# Mutating a nanobody against an RsmD family RNA methyltransferase

The starting design is a 112-residue nanobody modelled against an RsmD family RNA methyltransferase from Tistrella mobilis. It sits on the strands and loops near the target's C-terminus.

Target sequence: MPRIVGGRHRGRALQAPEGRAVIRPTSERAREALFDILGHRDLRGDGEAAVRDRHVADLCCGIGALGLEALSRGAASAVFIDRDRGSLAIARANAEKLGEARNCRFASADLSRPETVTAALRNDRLFDLVLLDPPYDAPAVAEAILAGLLRSGRLASPALVTVELARGTDIVVPDALRLLDRRRYGKADLLIFGHEVPGGDEGPDTAD

Starting design: EVQLVESGGGLVQAGGSLRLSCVASGITIRSRQMAWYRQPPGNERDWVATINRYNALSADSVKGRFTVSRDNAKNTLYLQMNSLEPEDTATYYCWDSRNRIWGQGTLVTVSS

The predicted pose of the binder on its target:
């Protein structure tokens, strides 16, 4: 059973489908690594915590492990979106068991097209942190989510966006998202992007 | 029409240095997010370094030893590799994520 790794629900088991393993063997380890990075670095560039008191979206949420981890670590709210209604029912049950349901919204949407991503988020509050765990065999889903997310106007300033990809996979990233970190954990790469985070306007180019 | 051509690979002894070049045509690399990847013999392709308009990042395994940079006037991306180790032996590829274009690769062999 997957478990919450840190925060006020540390060690609590999450309900998962009966042995149905869309879940990769490294998911709990990758989740721990991701939240360690978020907790120990000033990725926002403003000295504010990346997770505590933040409004979070968990896109391709599955059973809600990422968004529930964020809530356990002090996030103010989480929106959970997946196309699979069975997964969302489990994510809702997990949030209820943790006493977090009042801070959650759950929605079913097909995130494979930018316009449906935009529509799914249009009326939401601004998000400070967006967590993506798309299918490994469909990196185009990550691209659609990033494009639709930017088009939605729902990213705060600053905001962080995280993506888990299969190792060695790259995706087309909109210019508005700046890669802040990329780390390998087993067969996955964890990428962290910034939206409107402080930084130099020319970067580390070799001058001519 | 877009092409990326890597060069500068070769055989080098452990502890040595090499600078890889990636000359781009059909695109302008200024401020563009570009990356270096490597594929060790018989292994999966791994991320090495990325440069964008704000910063440069490198993988933990090469941090402090490898530096990505670019020369906008020559439309060329560089990878400076110092303190090379046998584990750095790989074919190195230049990558443009916007057009999803890989270069042909340049082989680096580090002997002990």
């Amino acid at each position: 059973m997957p478990r919450i790794v840190g925060g006020r629900h540390r060690g609590r088991a999450l309900q998962a489908p009966e042995g149905r393993a869309v879940i990769r063997p490294t998911s709990e380890r990758a989740r721990e690594a991701l939240f360690d990075i978020l907790g120990h670095r000033d990725l926002r560039g403003d000295g504010e915590a990346a997770v505590r008191d933040r409004h979070v979206a968990d896109l391709c949420c599955g059973i809600g492990a990422l968004g529930l981890e964020a809530l356990s670590r002090g996030a103010a709210s989480a929106v959970f979106i997946d196309r699979d209604r069975g997964s969302l029912a489990i994510a809702r049950a997990n949030a209820e068991k943790l006493g977090e349901a009042r801070n959650c919204r759950f929605a079913s949407a097909d995130l494979s097209r930018p316009e449906t991503v935009t529509a799914a988020l249009r009326n939401d509050r601004l998000f400070d942190l967006v967590l993506l765990d798309p299918p490994y065999d469909a990196p185009a889903v990550a691209e659609a989510i990033l494009a639709g997310l930017l088009r939605s106007g729902r990213l705060a300033s600053p905001a962080l966006v995280t993506v888990e990809l299969a190792r060695g996979t790259d995706i087309v990233v909109p210019d508005a998202l700046r890669l802040l970190d990329r780390r390998r954990y087993g067969k996955a790469d964890l990428l962290i992007f910034g939206h409107e985070v402080p930084g130099g306007d020319e970067g580390p180019d070799t001058a001519d | 029409e877009v092409q990326l051509v890597e060069s500068g690979g070769g055989l080098v002894q452990a502890g040595g240095s090499l600078r890889l070049s990636c000359v781009a045509s059909g695109i302008t690399i200024r401020s563009r997010q570009m990356a270096w990847y490597r594929q060790p013999p018989g292994n999966e392709r791994d991320w090495v370094a990325t440069i964008n308009r704000y910063n440069a990042l490198s993988a933990d395994s090469v941090k402090g030893r490898f530096t990505v940079s670019r020369d906008n006037a020559k439309n060329t991306l560089y990878l400076q590799m110092n303190s090379l180790e046998p584990e750095d032996t790989a074919t190195y590829y230049c990558w443009d994520s916007r057009n999803r274009i890989w270069g042909q690769g340049t082989l680096v062999t580090v002997s002990s």

Numbering runs sequentially along each chain, without an antibody scheme. In the binder's framework, Tyr37 hydrogen bonds to target Asp170 and Arg182, Asp46 pairs with target Arg167 and Arg184, and Trp47 rests on target Arg182. The binder's CDR2 loop covers target Arg178 to Leu180 and reaches the acidic tail, while CDR3 meets target Glu143 and the loop from Asp170 to Asp175.

Every structure here, and the effect of every mutation, comes from a model's prediction rather than a measurement. Mutated residues always belong to the binder, and their contact partners to the target.

## Round 1

Three mutations come together: asparagine 55 to threonine, leucine 57 to tryptophan and arginine 100 to lysine. Asn55 only grazes the target, Leu57 rests on Leu179 and Leu180, and Arg100 forms a salt bridge with Glu143 while lying against Val172.

Predicted affinity falls, so the starting design stays. The model cannot place the variant reliably. Tryptophan may crowd the leucine patch, or lysine may fit Glu143 poorly, but these effects cannot be separated.

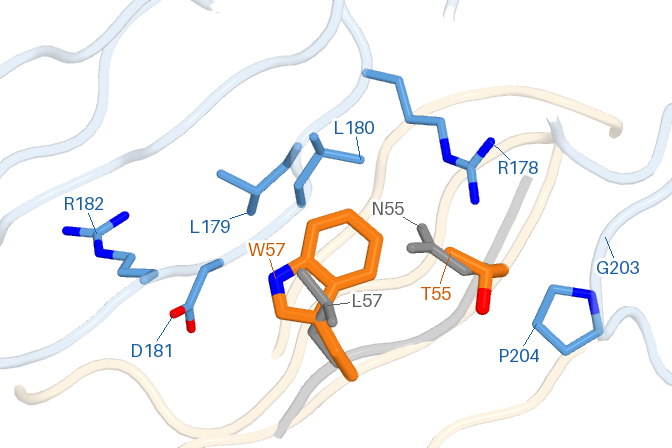
Leucine 57 to tryptophan and asparagine 55 to threonine, overlaid on the earlier pose, with old side chains gray, new ones orange and target residues, including Leu179 and Leu180, blue. In every panel, a dashed line is a polar contact in that particular model; only those that persist from model to model count as bonds in the text.

## Round 2

Arginine 100 to lysine now accompanies arginine 53 to glutamate and tyrosine 54 to phenylalanine. Arg100 pairs with Glu143, Arg53 shares a backbone hydrogen bond with Gly203, and Tyr54 leans on Arg178 and Gly200.

The set is predicted to be deleterious and is dropped. No dependable pose emerges, though a glutamate beside the target's acidic tail could plausibly be repelled.

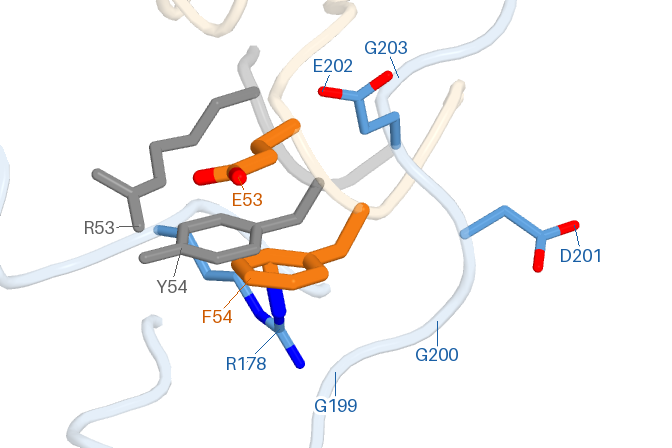
Tyrosine 54 to phenylalanine and arginine 53 to glutamate, near target Arg178 and Gly199 to Gly203.

## Round 3

This round changes asparagine 52 to leucine and asparagine 55 to alanine. Both asparagines brush Arg178, Leu179 and Pro204.

By the model, the variant is less likely to bind, and it is set aside. Its placement is uncertain, and such faint original contacts do not explain the loss.

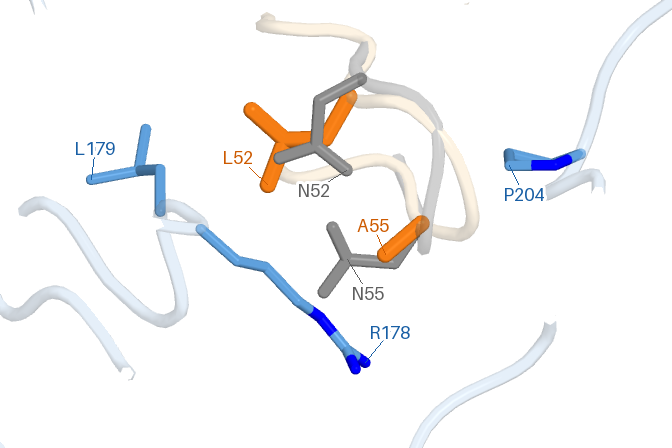
Asparagine 52 to leucine and asparagine 55 to alanine, overlaid on the earlier pose by target Arg178, Leu179 and Pro204.

## Round 4

A single mutation, leucine 57 to asparagine, alters the side chain lying on Leu179 and Leu180.

Predicted affinity decreases, and leucine stays. The variant has no reliable pose. Asparagine is close to leucine in size but polar, which suggests that this patch prefers a hydrophobic partner.

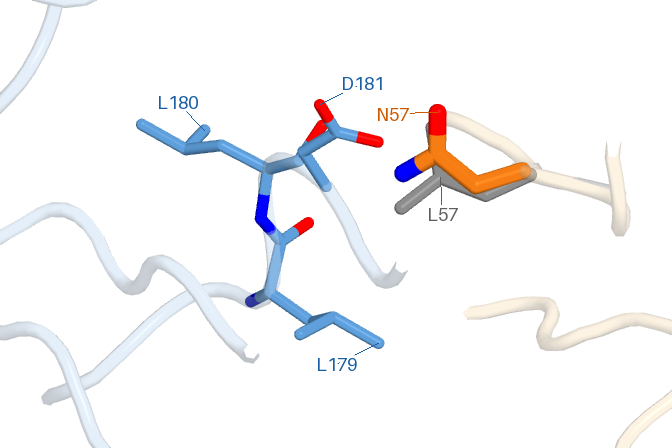
Leucine 57 to asparagine, overlaid on the earlier pose by target Leu179, Leu180 and Asp181.

## Round 5

In CDR3, arginine 98 to asparagine replaces a residue that forms a salt bridge with Asp175.

The mutation is predicted to be beneficial, giving a new best design so far. Asn98 hydrogen bonds to Asp175 and the backbone of Val173. Elsewhere, binder Gln33 and Asn52 gain hydrogen bonds to the backbone of target Leu179, while binder Tyr37 and Trp95 lose theirs to Asp170. The shorter side chain may let CDR3 settle closer to the target backbone.

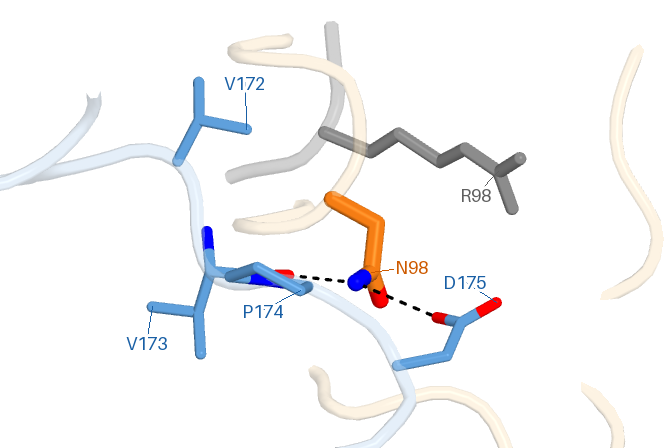
Arginine 98 to asparagine, beside target Val172 to Asp175.

## Round 6

With Asn98 carried forward, leucine 57 to valine shortens the side chain covering Leu179 and Leu180.

The change is predicted to be neutral and is not kept. Val57 touches the same leucines. Binder Tyr37 regains its bond to Asp170, while CDR3 loses its bonds to target Val173. Set beside round 4, this suggests that hydrophobic character matters more here than leucine's exact shape.

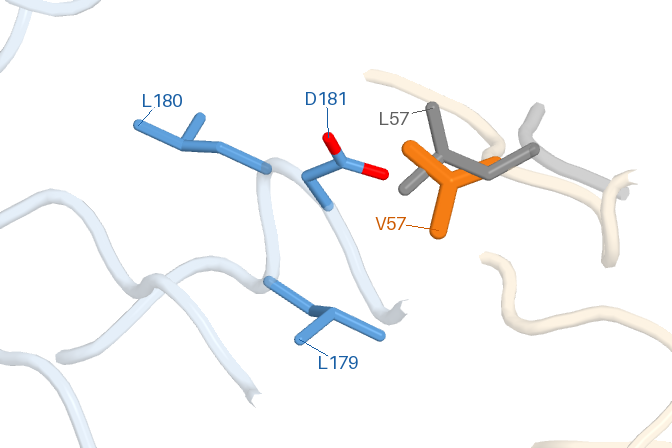
Leucine 57 to valine, beside target Leu179, Leu180 and Asp181.

## Round 7

Threonine 50 to leucine is paired with serine 97 to methionine. Thr50 sits against Leu179, and Ser97 shares a backbone hydrogen bond with Val173.

Predicted affinity falls sharply, and the pair is discarded. The model finds no convincing arrangement. Both side chains grow where the chains approach closely, so either could cause crowding.

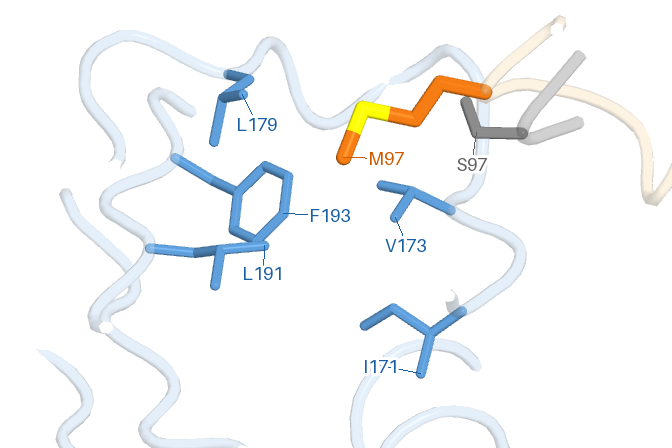
Serine 97 to methionine, with target Ile171, Val173, Leu179 and Phe193.

## Round 8

Arginine 100 to asparagine changes the residue that pairs with Glu143 and lies along Val172.

The model rates this variant far less likely to bind, so arginine remains. No trustworthy pose results. Asparagine lacks both charge and reach, so the likely cost is the salt bridge, perhaps along with the contact on Val172.

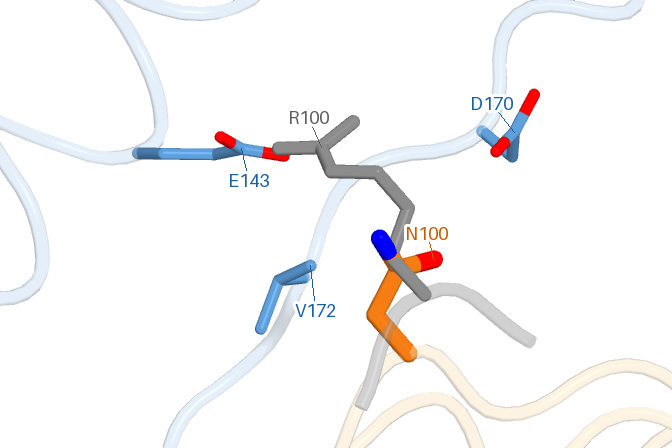
Arginine 100 to asparagine, with target Glu143, Asp170 and Val172.

## Round 9

The mutations are serine 31 to histidine, arginine 53 to tyrosine and tyrosine 54 to aspartate. Ser31 and Arg53 skim Asp205 and Gly203 respectively, while Tyr54 rests on Arg178 and Gly199.

Predicted affinity decreases, and none is kept. His31 hydrogen bonds to Glu202, Tyr53 lies against Arg178, and Asp54 forms a salt bridge with that arginine, but binder Arg30 loses its bridge to Asp208. New polar contacts may not repay that loss, since charged groups must shed water to form them.

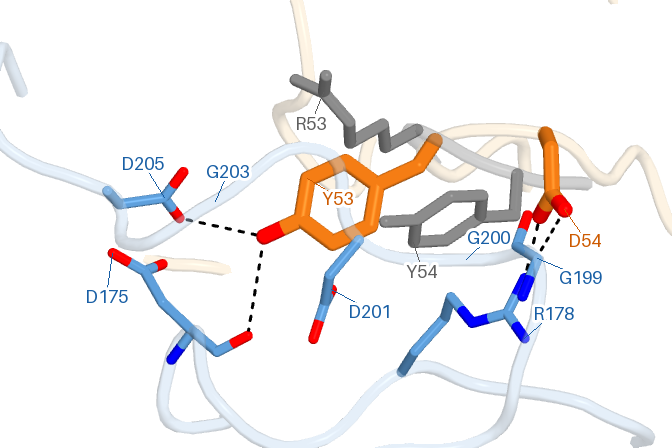
Tyrosine 54 to aspartate and arginine 53 to tyrosine, near target Asp175, Arg178 and Asp201.

## Round 10

Serine 97 to aspartate is tried alone, at the position whose backbone bonds to Val173.

It is predicted to be strongly deleterious, and serine stays. The variant cannot be placed with confidence. A larger, charged group probably fits badly beside the target's hydrophobic Ile171, Val172 and Val173.

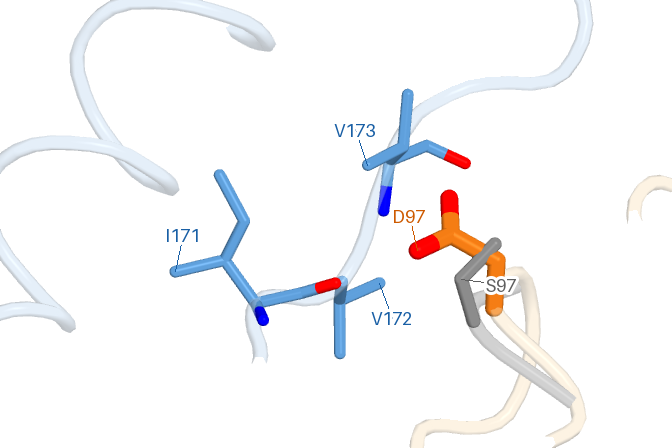
Serine 97 to aspartate, overlaid on the earlier pose by target Ile171 to Val173.

## Round 11

This round combines arginine 30 to lysine, tyrosine 54 to tryptophan and asparagine 98 to arginine. Arg30 pairs with Asp208, Tyr54 contacts Arg178 and Gly199, and Asn98 bonds to Val173 and Asp175.

Predicted affinity is essentially unchanged, so the best design so far stands. Lys30 touches Asp208 without a salt bridge, Trp54 covers Arg178 and Gly200, and Arg98 pairs with Asp175 again. Since this reverses round 5, another mutation may be compensating.

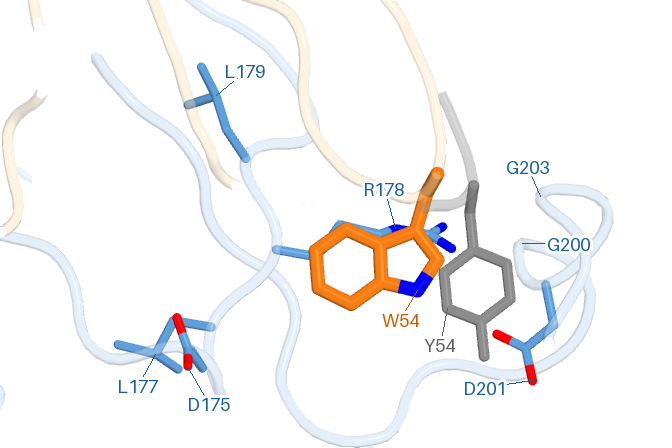
Tyrosine 54 to tryptophan, near target Arg178, Gly200 and Asp201.

## Round 12

Threonine 50 to isoleucine comes with arginine 53 to threonine. Thr50 contacts Leu179, whereas Arg53 hardly reaches Gly203.

Predicted affinity drops steeply, and both are rejected. There is no reliable pose to inspect. As in round 7, a larger hydrophobic residue at position 50 is a suspect, but neither round isolates it.

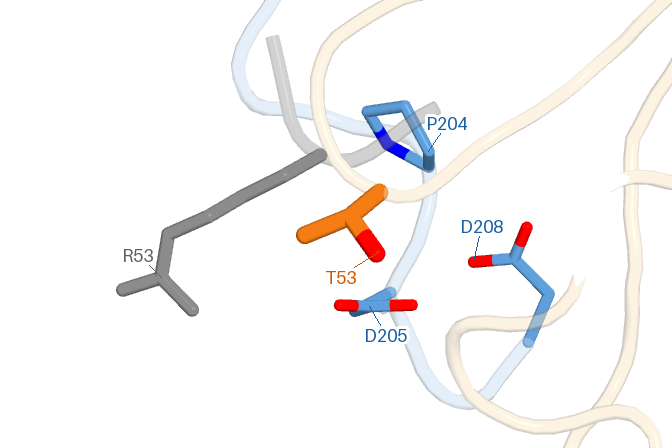
Arginine 53 to threonine, with target Pro204, Asp205 and Asp208.

## Round 13

Threonine 50 to isoleucine now joins leucine 57 to arginine and serine 97 to arginine. Thr50 and Leu57 cover the patch around Leu179, and Ser97 bonds to the Val173 backbone.

By the model, binding becomes much less likely, and the set is dropped. Its position is unresolved. Long, charged side chains beside hydrophobic surfaces are a plausible cause, though Ile50 may contribute.

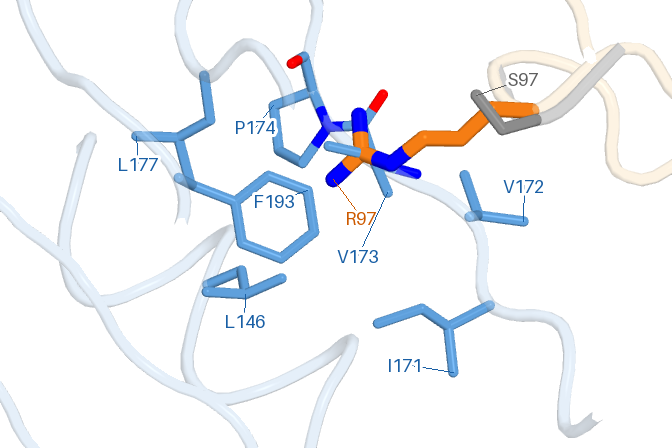
Serine 97 to arginine, overlaid on the earlier pose near target Ile171, Val173 and Leu177.

## Round 14

The mutations are serine 31 to arginine, tyrosine 54 to tryptophan and asparagine 55 to glycine. Ser31 grazes Asp205, Tyr54 lies on Arg178 and Gly199, and Asn55 makes only glancing contacts.

Predicted affinity rises, and all three are carried forward. Arg31 forms a salt bridge with Glu202, Trp54 spreads over Arg178, Gly200 and Asp201, and Gly55 has no lasting contact. Binder Tyr37 also recovers its bond to Asp170. A positive charge should suit the acidic tail, and glycine may ease the CDR2 turn, but the credit cannot be divided.

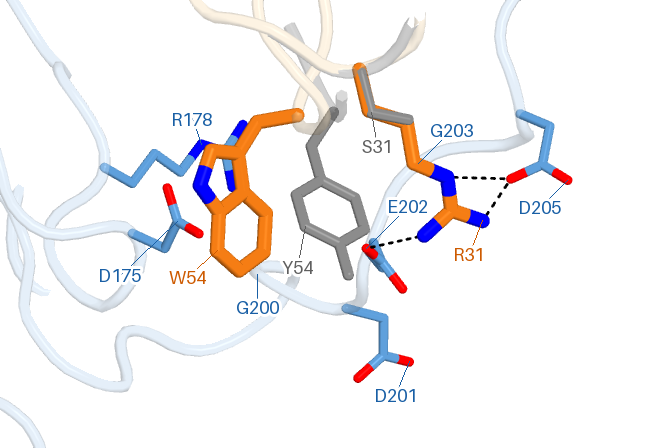
Tyrosine 54 to tryptophan and serine 31 to arginine near target Arg178 and Glu202, with the old binder overlaid on the new pose.

## Round 15

Arginine 31 to lysine is combined with leucine 57 to arginine. Arg31 pairs with Glu202, and Leu57 now rests on Leu179 and Asp181.

The pair is predicted to be highly deleterious and is not kept. The model settles on no clear pose. Lysine preserves the charge at position 31, so suspicion falls more on Arg57, consistent with a preference there for a modest aliphatic side chain.

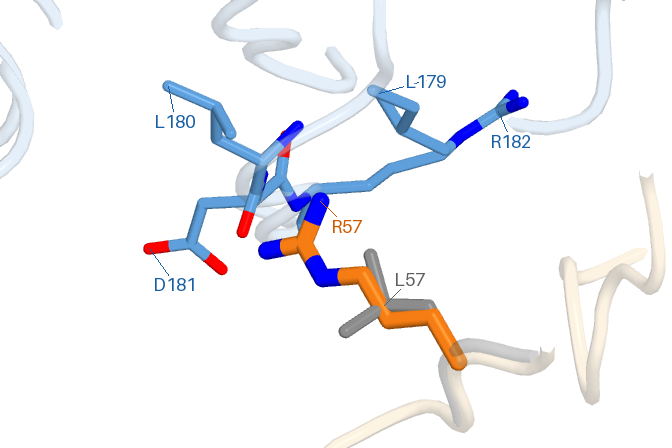
Leucine 57 to arginine, overlaid on the earlier pose by target Leu179 to Arg182.

## Round 16

Arginine 53 to histidine accompanies tryptophan 95 to valine. Arg53 now hydrogen bonds to the backbones of Asp175 and Gly203, while Trp95 lies against Asp170 and hydrogen bonds to it.

Predicted affinity increases greatly, making this the best design so far. His53 rests on Asp175, and Val95 scarcely reaches Asp170. Binder Tyr37 now presses against target Thr169 and bonds to its backbone. Removing the bulky tryptophan may let this target loop approach the framework, although neither mutation is tested alone.

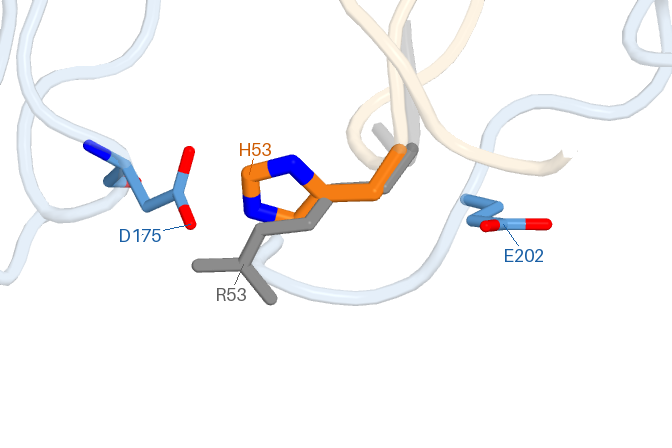
Arginine 53 to histidine, with target Asp175 and Glu202.

## Round 17

This round changes arginine 31 to methionine and serine 97 to histidine. Arg31 pairs with Glu202, and Ser97 now hydrogen bonds to Asp170.

A large fall in predicted affinity rules the pair out. Met31 has no stable partner. His97 contacts Asp170 and bonds to the backbones of Ile171 and Val173, but binder Tyr37 loses its bonds to Thr169 and Asp170. The missing salt bridge and the disturbed framework contacts could each contribute.

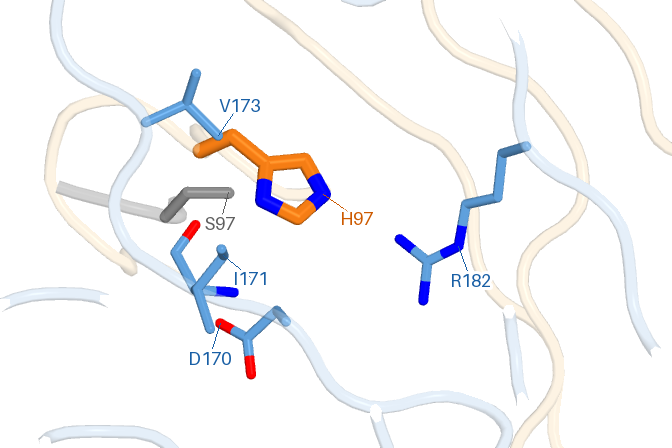
Serine 97 to histidine, with target Asp170, Ile171, Val173 and Arg182.

## Round 18

Histidine 53 to threonine is paired with arginine 100 to isoleucine. His53 touches Asp175, while Arg100 engages Glu143 and Val172.

The variant is far less likely to bind, by the model, and is discarded. Thr53 bonds to Arg178, and Ile100 lies along Asp170 to Val172 but cannot pair with Glu143. Binder Tyr37 loses Thr169, and binder Asp60 loses its bridge to Arg183. Round 8 makes the loss of Arg100 a likely cause, though Thr53 may share the blame.

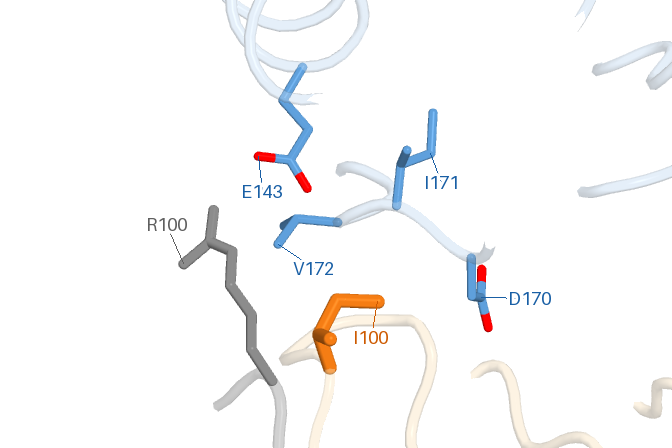
Arginine 100 to isoleucine, with target Glu143 and Asp170 to Val172.

## The final design and what the target wants

The best design overall comes from round 16: EVQLVESGGGLVQAGGSLRLSCVASGITIRRRQMAWYRQPPGNERDWVATINHWGALSADSVKGRFTVSRDNAKNTLYLQMNSLEPEDTATYYCVDSNNRIWGQGTLVTVSS

It carries Arg31, His53, Trp54, Gly55, Val95 and Asn98. Its predicted affinity is far higher than that of the start, and the model is confident in its interface.

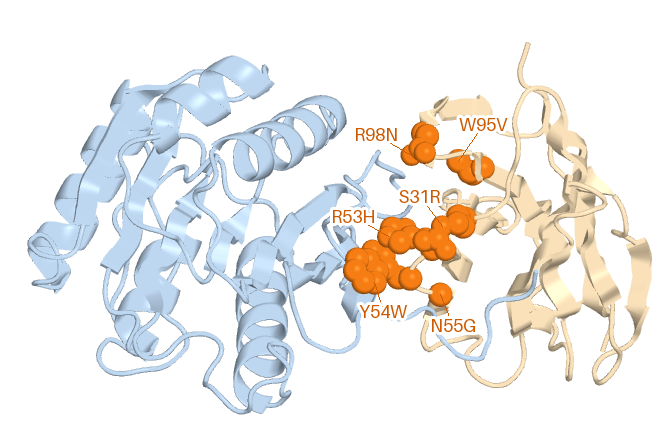
The whole final complex, with the target pale blue, the binder pale orange and side chains that differ from the start as orange spheres.

The predictions favor a binder that complements the target's charges. Binder Arg100, facing target Glu143, has the clearest support, while binder Arg30 and Arg31 meet Asp208 and Glu202 in the tail. On the framework, Glu44, Asp46 and Asp60 pair with the target's basic residues, Tyr37 holds target Gly168 to Asp170, and Trp47 covers target Arg182. These framework positions are never mutated, so their importance is inferred from contacts alone.

The model also favors leucine or valine at binder position 57, over target Leu179, and a small serine at 97. Asparagine at 98 helps when introduced alone, though it is not among the final design's main contacts. A broad aromatic at 54 against target Arg178, glycine at 55, histidine at 53 and a compact valine at 95 are supported only in combination.

The predictions argue against removing Arg100, placing polar or charged residues at 57, and enlarging Ser97. More tentatively, they disfavor enlarging Thr50 or gaining new contacts at the expense of established salt bridges and the hydrogen bonds of binder Tyr37.